Designing an antibody Fv against SlyA

The target was the transcriptional regulator SlyA from Methanobrevibacter woesei: MDNFDEKPFGALLAALKKNQHKFLNDRLKKDDLTTMQAVFLIKIHVQDCCSQKDLADYFYVNKGTVAKYLRDLEDKGFVTRERIPENRRQYKLKCTEKAIDIMATFKEINEEWEQKVGLNELGHDFVEKFRKLTVNSVKLNEEEL

The starting Fv, with its heavy chain (HC) and light chain (LC) each numbered sequentially: VH: EVQLQQSGAELVRPGALVKLSCKASGFNIRYAPIHWVKQRPEQGLELIGWILLVFDEIIYDPKFQDKASITADTSSNTAYLQLSSLTSEDTAVYYCARRIRLSPAYWGQGTTLTVSS VL: DIKMTQSPSSMSASLGESVTITCKASRDISSMLSWYQQKPWKSPKTLIYYADKLADGVPSRFSGSGSGQDYSLTISSLESDDTATYYCLQGYNSLWTFGSGTKLELK

The predicted pose of the binder on its target:
Amino acid sequence: MDNFDEKPFGALLAALKKNQHKFLNDRLKKDDLTTMQAVFLIKIHVQDCCSQKDLADYFYVNKGTVAKYLRDLEDKGFVTRERIPENRRQYKLKCTEKAIDIMATFKEINEEWEQKVGLNELGHDFVEKFRKLTVNSVKLNEEEL
Amino acid sequence: EVQLQQSGAELVRPGALVKLSCKASGFNIRYAPIHWVKQRPEQGLELIGWILLVFDEIIYDPKFQDKASITADTSSNTAYLQLSSLTSEDTAVYYCARRIRLSPAYWGQGTTLTVSS
Amino acid sequence: DIKMTQSPSSMSASLGESVTITCKASRDISSMLSWYQQKPWKSPKTLIYYADKLADGVPSRFSGSGSGQDYSLTISSLESDDTATYYCLQGYNSLWTFGSGTKLELK
Repeated sequence: MDNFDEKPFGALLAALKKNQHKFLNDRLKKDDLTTMQAVFLIKIHVQDCCSQKDLADYFYVNKGTVAKYLRDLEDKGFVTRERIPENRRQYKLKCTEKAIDIMATFKEINEEWEQKVGLNELGHDFVEKFRKLTVNSVKLNEEEL
Repeated sequence: EVQLQQSGAELVRPGALVKLSCKASGFNIRYAPIHWVKQRPEQGLELIGWILLVFDEIIYDPKFQDKASITADTSSNTAYLQLSSLTSEDTAVYYCARRIRLSPAYWGQGTTLTVSS
Repeated sequence: DIKMTQSPSSMSASLGESVTITCKASRDISSMLSWYQQKPWKSPKTLIYYADKLADGVPSRFSGSGSGQDYSLTISSLESDDTATYYCLQGYNSLWTFGSGTKLELK
């Protein structure tokens, strides 16, 4: 068992993410879906007119990797492409009804994880401080581009 | 066990407003789409719309956009269908139904609404 | 908008016979089709989901088949209890679309 008492914040963050992903992936395995694929689906669902470039930019992954993920998701019936009525040479990504159902299940599993690790006991102030760090990290990366 | 328990029959006047309920047990309504379906006497089934709370999504069939209002309450695990400006065309049985991972839909027992003067 | 064309609208059959009801979708719905039985004054009951998967508690004499745009429900060894109206439903998009129904009567 690792000794977490002496680990710096960055090591704790990496360990937390790793263990969260294991919890989520173990419970999504029967749906033939990974946590990363579920996050891709959520991004596609909530963003109007989501493109492959939008996914590559948002997740900091190359376009080839995005194309591979999307092909797999399309083959499994989670994503379709729709022509934009105003510009029939362009496509937008859309989640199927099957994907909407599994995304809802993913959010339920994640809420279970948050409750079991005691996130609710840490309260709103903890989440706000974490949110501030997240926003600052995103801004820092955008300024260096 | 998944169950959907709907509110009792309603007899209302034209122009009135009614709110029908659908109480879920065996699952958390926040994470499952709840559909509302209308069936007029000797006619088929028509989708009114559905709600999925986890994404704050409410979808209406265009025919019902100005007639129906769908809401839900996680604390009571209950979905609601509100119908306004009632006419005799709204006389029907109203069903709620649940979907999860494209598993079989679970249907409530139905609520009979009669609109008469 | 996905349209479901169900046929026939009604049929009569004898005990022990087999009948087949069809639904055609206006586009490929990737086997996201369900079949329902509704008896008079009762709510619909799910028979088949994903085109060919039998719902819990449904007798195996009910079976579904099809893919793409074309789907069917077969009821073998008809019993008097099978007198009902049968509906198909597509679950491919966010707006469910029902077939018009098939009323089955036993002679």

Every structure and binding outcome described here was predicted by computer, not measured.

1. The first variant carried HC F55Y in CDR-H2, where the phenylalanine lay against the target's helical residues H45, M103, A104 and K107. It ranked lower than the starting design and was dropped. The model could not place it reliably. Tyrosine adds only a hydroxyl, so this largely nonpolar patch may have lacked room or a partner for that group.

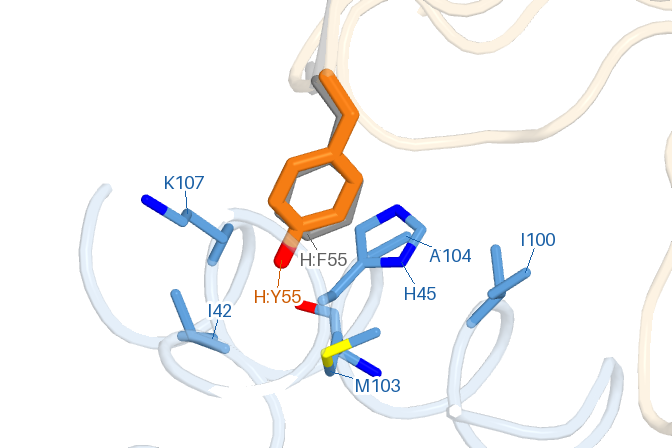
HC F55Y near target H45, M103, A104 and K107, with the old side chain gray, the new one orange and target residues blue. These views use one predicted model apiece and draw its polar contacts as dashes; the text follows the consensus of the predictions, so the two can differ.

2. HC F55M changed the same position, together with HC R99F, LC G91Y and LC Y92H. HC R99, in CDR-H3, formed salt bridges with target E97 and D101, while both CDR-L3 residues only brushed the target. This variant was far less likely to bind, by the model, and had no dependable pose. Losing the charge opposite two acids was a plausible cause, though any of the edits could have contributed.

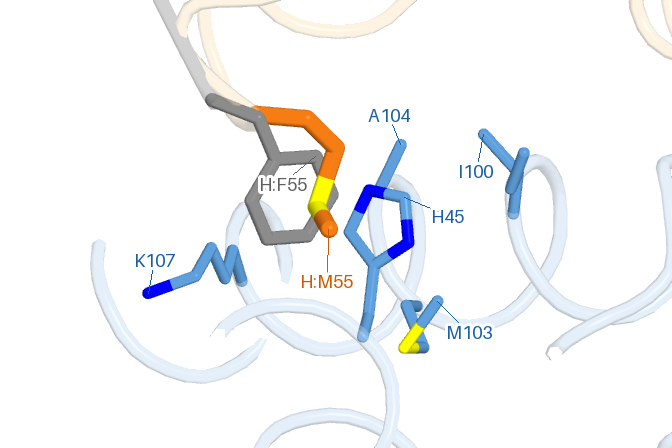
HC F55M, laid onto the parent's pose, near target H45, M103, A104 and K107.

3. LC S94G removed a CDR-L3 serine that had a backbone hydrogen bond with target E97. The variant ranked higher and became the parent sequence. The glycine hardly reached E97, so the contacts did not explain the gain. Its wider range of backbone angles may have eased the loop.

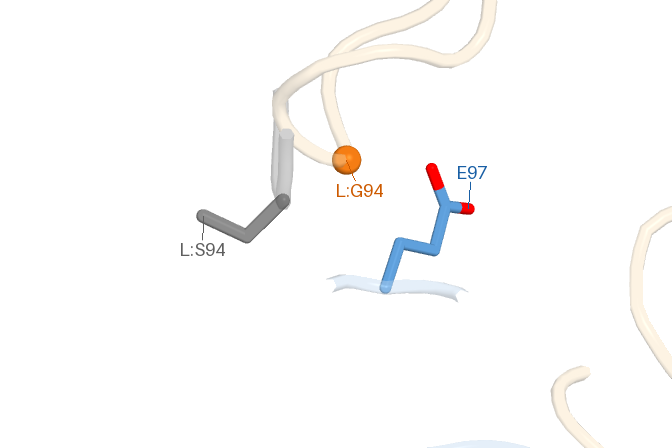
LC S94G beside target E97.

4. Next door, LC N93Y replaced an asparagine that grazed target E97. The ranking fell steeply, and the edit was set aside. No reliable pose emerged, but perhaps the loop, with its existing neighbours, could not accommodate a large ring.

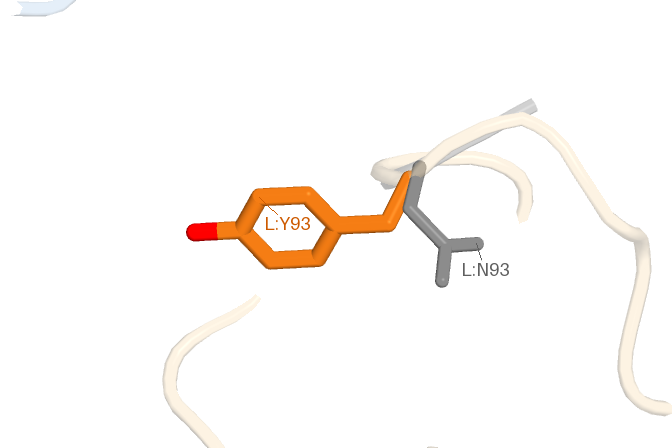
LC N93Y, laid onto the parent's pose, with no target residue close enough to draw.

5. HC Y31F and HC R101N were combined with LC G94S, which restored the serine beside target E97. HC Y31, in CDR-H1, rested on target K107, E108 and E111 and hydrogen-bonded to E111. HC R101 paired with target D31 but sat near the like charge of K30. The variant ranked below the parent sequence. HC F31 kept the packing without the hydrogen bond, and LC S94 made no steady contact. The pose shifted, with HC N101 bonding to E97 and HC R99 losing its salt bridge there. New polar contacts apparently did not offset the losses.

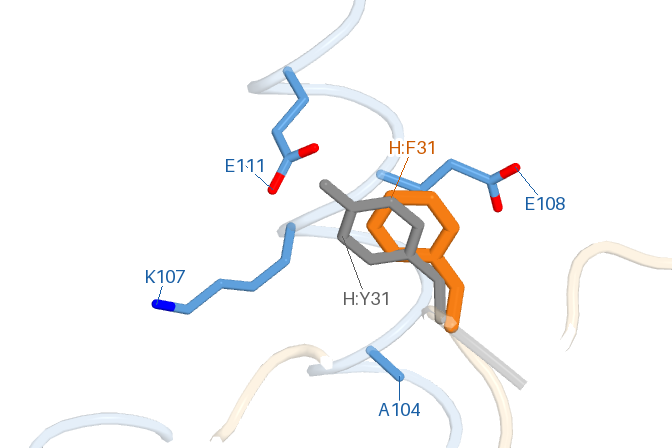
HC Y31F with target A104, K107, E108 and E111.

6. This variant joined HC L102A to LC Y92I, N93Y and W96H. The CDR-H3 leucine lay on target E97 and K98, and the three CDR-L3 residues only skimmed E97. The model judged it more likely to bind, and all four edits entered the parent sequence. HC A102 touched E97 and made a backbone hydrogen bond with target D101. LC I92 packed on target T96 and bonded backbone to backbone with E97, which LC H96 also hydrogen-bonded. LC Y93 reached the target's strands, bonding to T80 and lying on K94 and the adjoining T96. Since that tyrosine had ranked far lower alone, its smaller new neighbours may have let it settle.

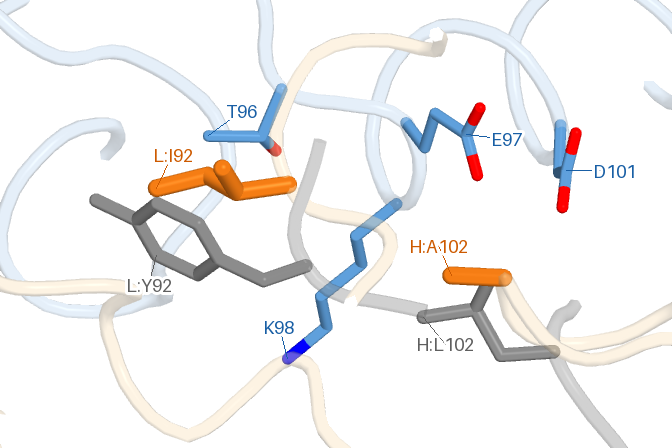
HC L102A and LC Y92I with target T96, E97, K98 and D101.

7. LC G91S added a small polar side chain to a CDR-L3 position in marginal contact with target E97. The ranking was essentially unchanged, and the parent sequence stayed. The serine was just as peripheral, which suggested it had room but little to do.

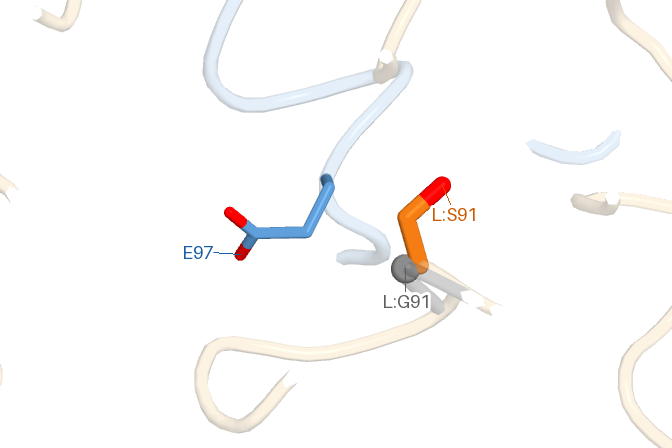
LC G91S beside target E97.

8. HC Y31I, HC L52N and LC Y93W came together. The HC tyrosine had lain along target K107, E108 and E111, the CDR-H2 leucine on A104, and the LC tyrosine across T80, K94 and T96. By the model, binding became much less likely. HC I31 touched only E108, HC N52 left A104, and LC W93 packed on T80 and K94 without the hydrogen bond. LC H96 also lost its bond to target E97. Weakening several contacts at once probably explained the drop.

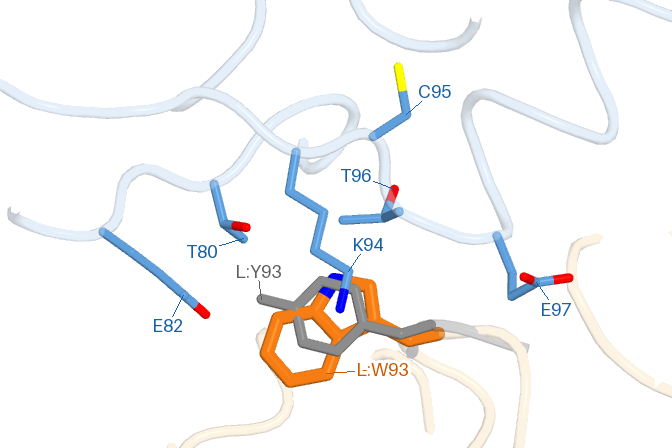
LC Y93W with target T80, E82, K94, T96 and their neighbours.

9. HC F55I exchanged the ring resting on target M103, A104 and K107 for a branched aliphatic side chain. It ranked higher and was carried into the parent sequence. The isoleucine packed only on K107, which HC Y31 no longer touched, while LC Y93 gained contact with target C95. A smaller nonpolar residue may have let the whole Fv seat better, even while covering less of the helix itself.

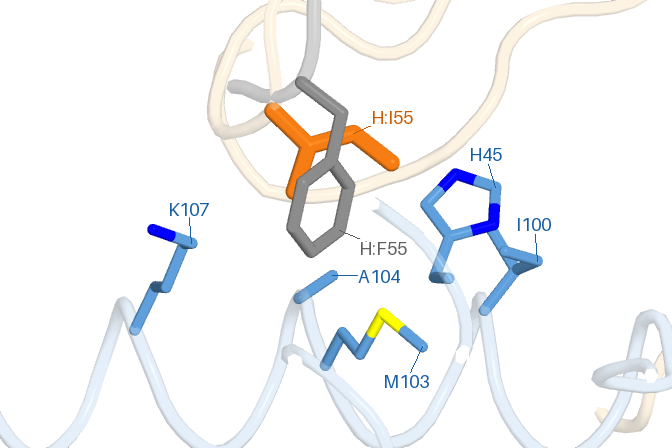
HC F55I with target H45, I100, M103, A104 and K107.

10. The edits here were HC R30K, HC E57R, LC M32Y and LC Y93N. HC R30 had a salt bridge with target E111, HC E57 a hydrogen bond with H45, and LC M32 a contact with K98. LC Y93 spanned target T80 and K94 to T96. The variant ranked far lower. LC Y32 still lay on K98, but the other three new residues lost their predecessors' partners, and LC H96 let go of target E97. Even lysine, with arginine's charge, did not hold E111. These losses probably acted together.

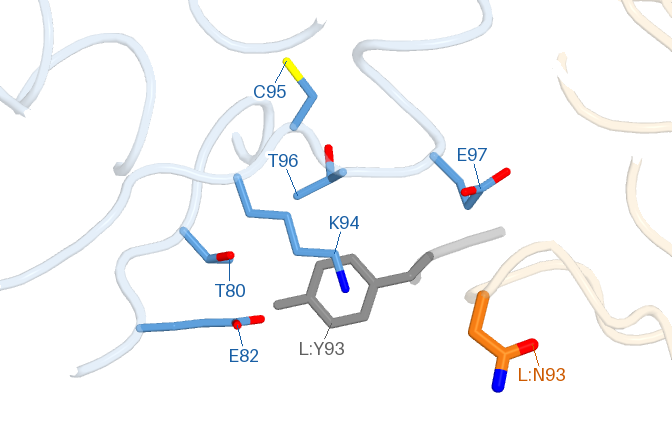
LC Y93N with target T80, E82, K94, T96 and their neighbours.

11. HC P33T in CDR-H1 was tried with LC G91S and L95Q. The proline had grazed target D101 and the glycine E97, while the leucine had no steady contact. This combination was more likely to bind, by the model, and became the parent sequence. None of the new residues engaged the target appreciably. Instead, HC W50 gained packing and a hydrogen bond with E97, and HC E57 packed against target H45. The effect was probably indirect, through loop shape. LC G91S had been neutral alone, but no single edit could be credited.

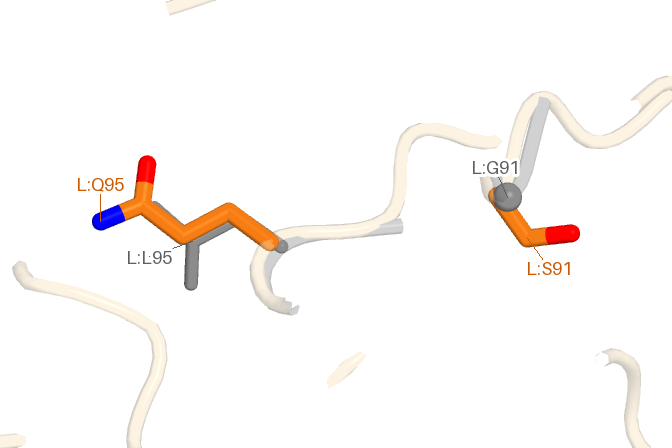
LC G91S and L95Q, with no target residue close enough to draw.

12. HC I55L moved the branch point of the side chain lying on target K107. The variant ranked about level with the parent sequence, which kept its isoleucine. Leucine added a contact with target M103, while HC W50 lost one with target I100. Either nonpolar shape seemed to fit.

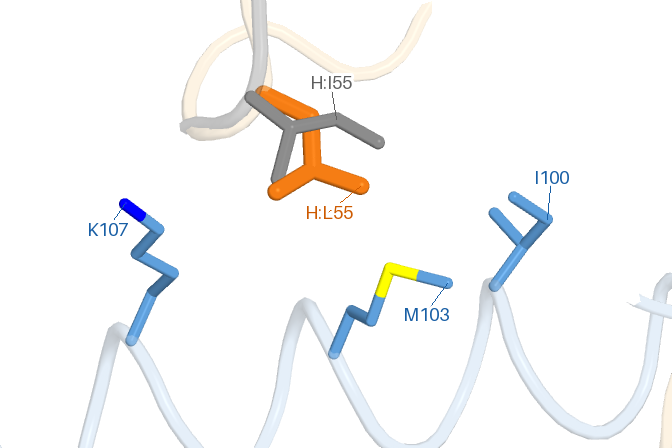
HC I55L with target I100, M103 and K107.

13. HC R30A and R99I were paired with LC Y50F and G94A. The first arginine formed a salt bridge with target E111, and the second with E97 and D101. LC Y50, in CDR-L2, lay on target K98, and LC G94 skimmed E97. Predicted binding was far less likely, and the model found no trustworthy pose. Removing two positive charges that faced acids was a reasonable suspect, although the LC edits could not be excluded.

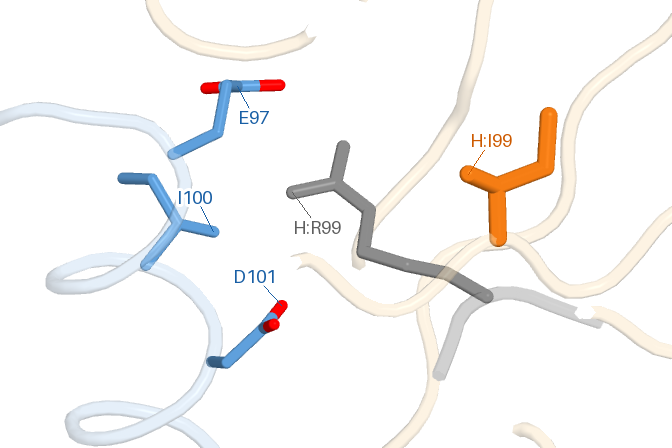
HC R99I, laid onto the parent's pose, near target E97, I100 and D101.

14. LC Y93T shortened a residue that hydrogen-bonded to target T80 and E82 and lay across K94, C95 and T96. It ranked lower and was not kept. Threonine retained only the K94 contact, and LC I92 came away from T96. A hydroxyl on so short a side chain probably could not reach the partners that tyrosine did.

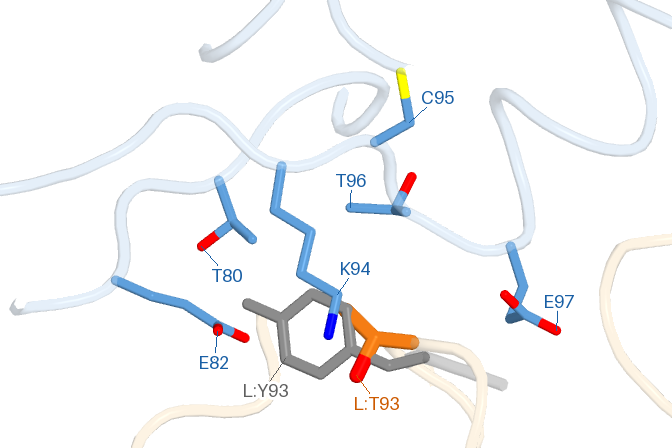
LC Y93T with target T80, E82, K94, C95, T96 and E97.

15. HC Y31F accompanied LC I92Y and Y93N. HC Y31 packed on target E108 and bonded to E111, LC I92 held T96 and the E97 backbone, and LC Y93 covered the strands. The variant fell far below the parent sequence. HC F31 kept its packing but lost the hydrogen bond, both LC residues barely reached the target, and HC W50 parted from E97. Undoing the CDR-L3 contacts probably accounted for much of this.

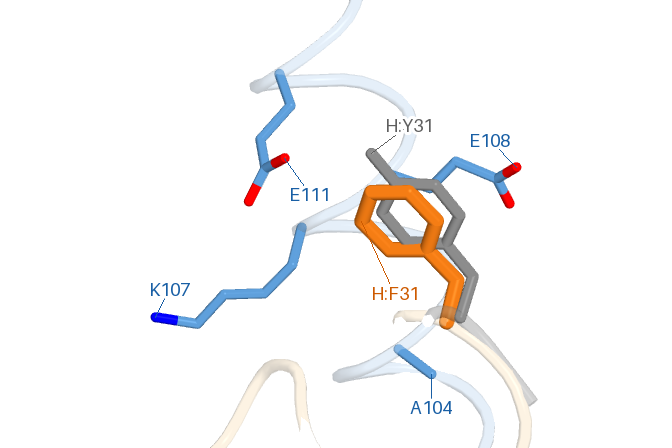
HC Y31F with target A104, K107, E108 and E111.

The best design overall was variant 11, which ranked far above the start and had a confidently predicted interface. It carried HC P33T, F55I and L102A, and LC G91S, Y92I, N93Y, S94G, L95Q and W96H: VH: EVQLQQSGAELVRPGALVKLSCKASGFNIRYATIHWVKQRPEQGLELIGWILLVIDEIIYDPKFQDKASITADTSSNTAYLQLSSLTSEDTAVYYCARRIRASPAYWGQGTTLTVSS VL: DIKMTQSPSSMSASLGESVTITCKASRDISSMLSWYQQKPWKSPKTLIYYADKLADGVPSRFSGSGSGQDYSLTISSLESDDTATYYCLQSIYGQHTFGSGTKLELK

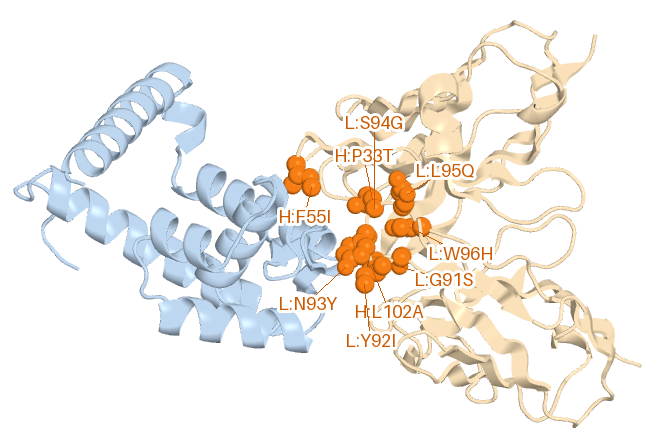
The final complex, with the target pale blue, the binder pale orange and side chains changed from the start as orange spheres.

The predictions favored a binder centred on target E97, with HC R99 pairing with it and D101, and HC W50 and LC H96 adding hydrogen bonds. A small HC A102 and a branched LC I92 accompanied these contacts. Toward target T80, E82 and K94, they favored tyrosine's reach and hydroxyl at LC 93, though only in the remodelled loop, and glycine was preferred to serine at LC 94.

Along target A104 and K107, the model favored aliphatic residues: HC L52, HC V54, and isoleucine or leucine at HC 55. At the edges, the best design paired HC R30 and Y31 with target E111, HC E57 with H45, and LC R27 with E82, while LC M32 and Y50 covered K98.

The clearest edits to avoid, by the model, were tyrosine at HC 55 and threonine in place of LC Y93. Variants that replaced HC R30, Y31 or R99 also always ranked lower, although those positions were never changed alone.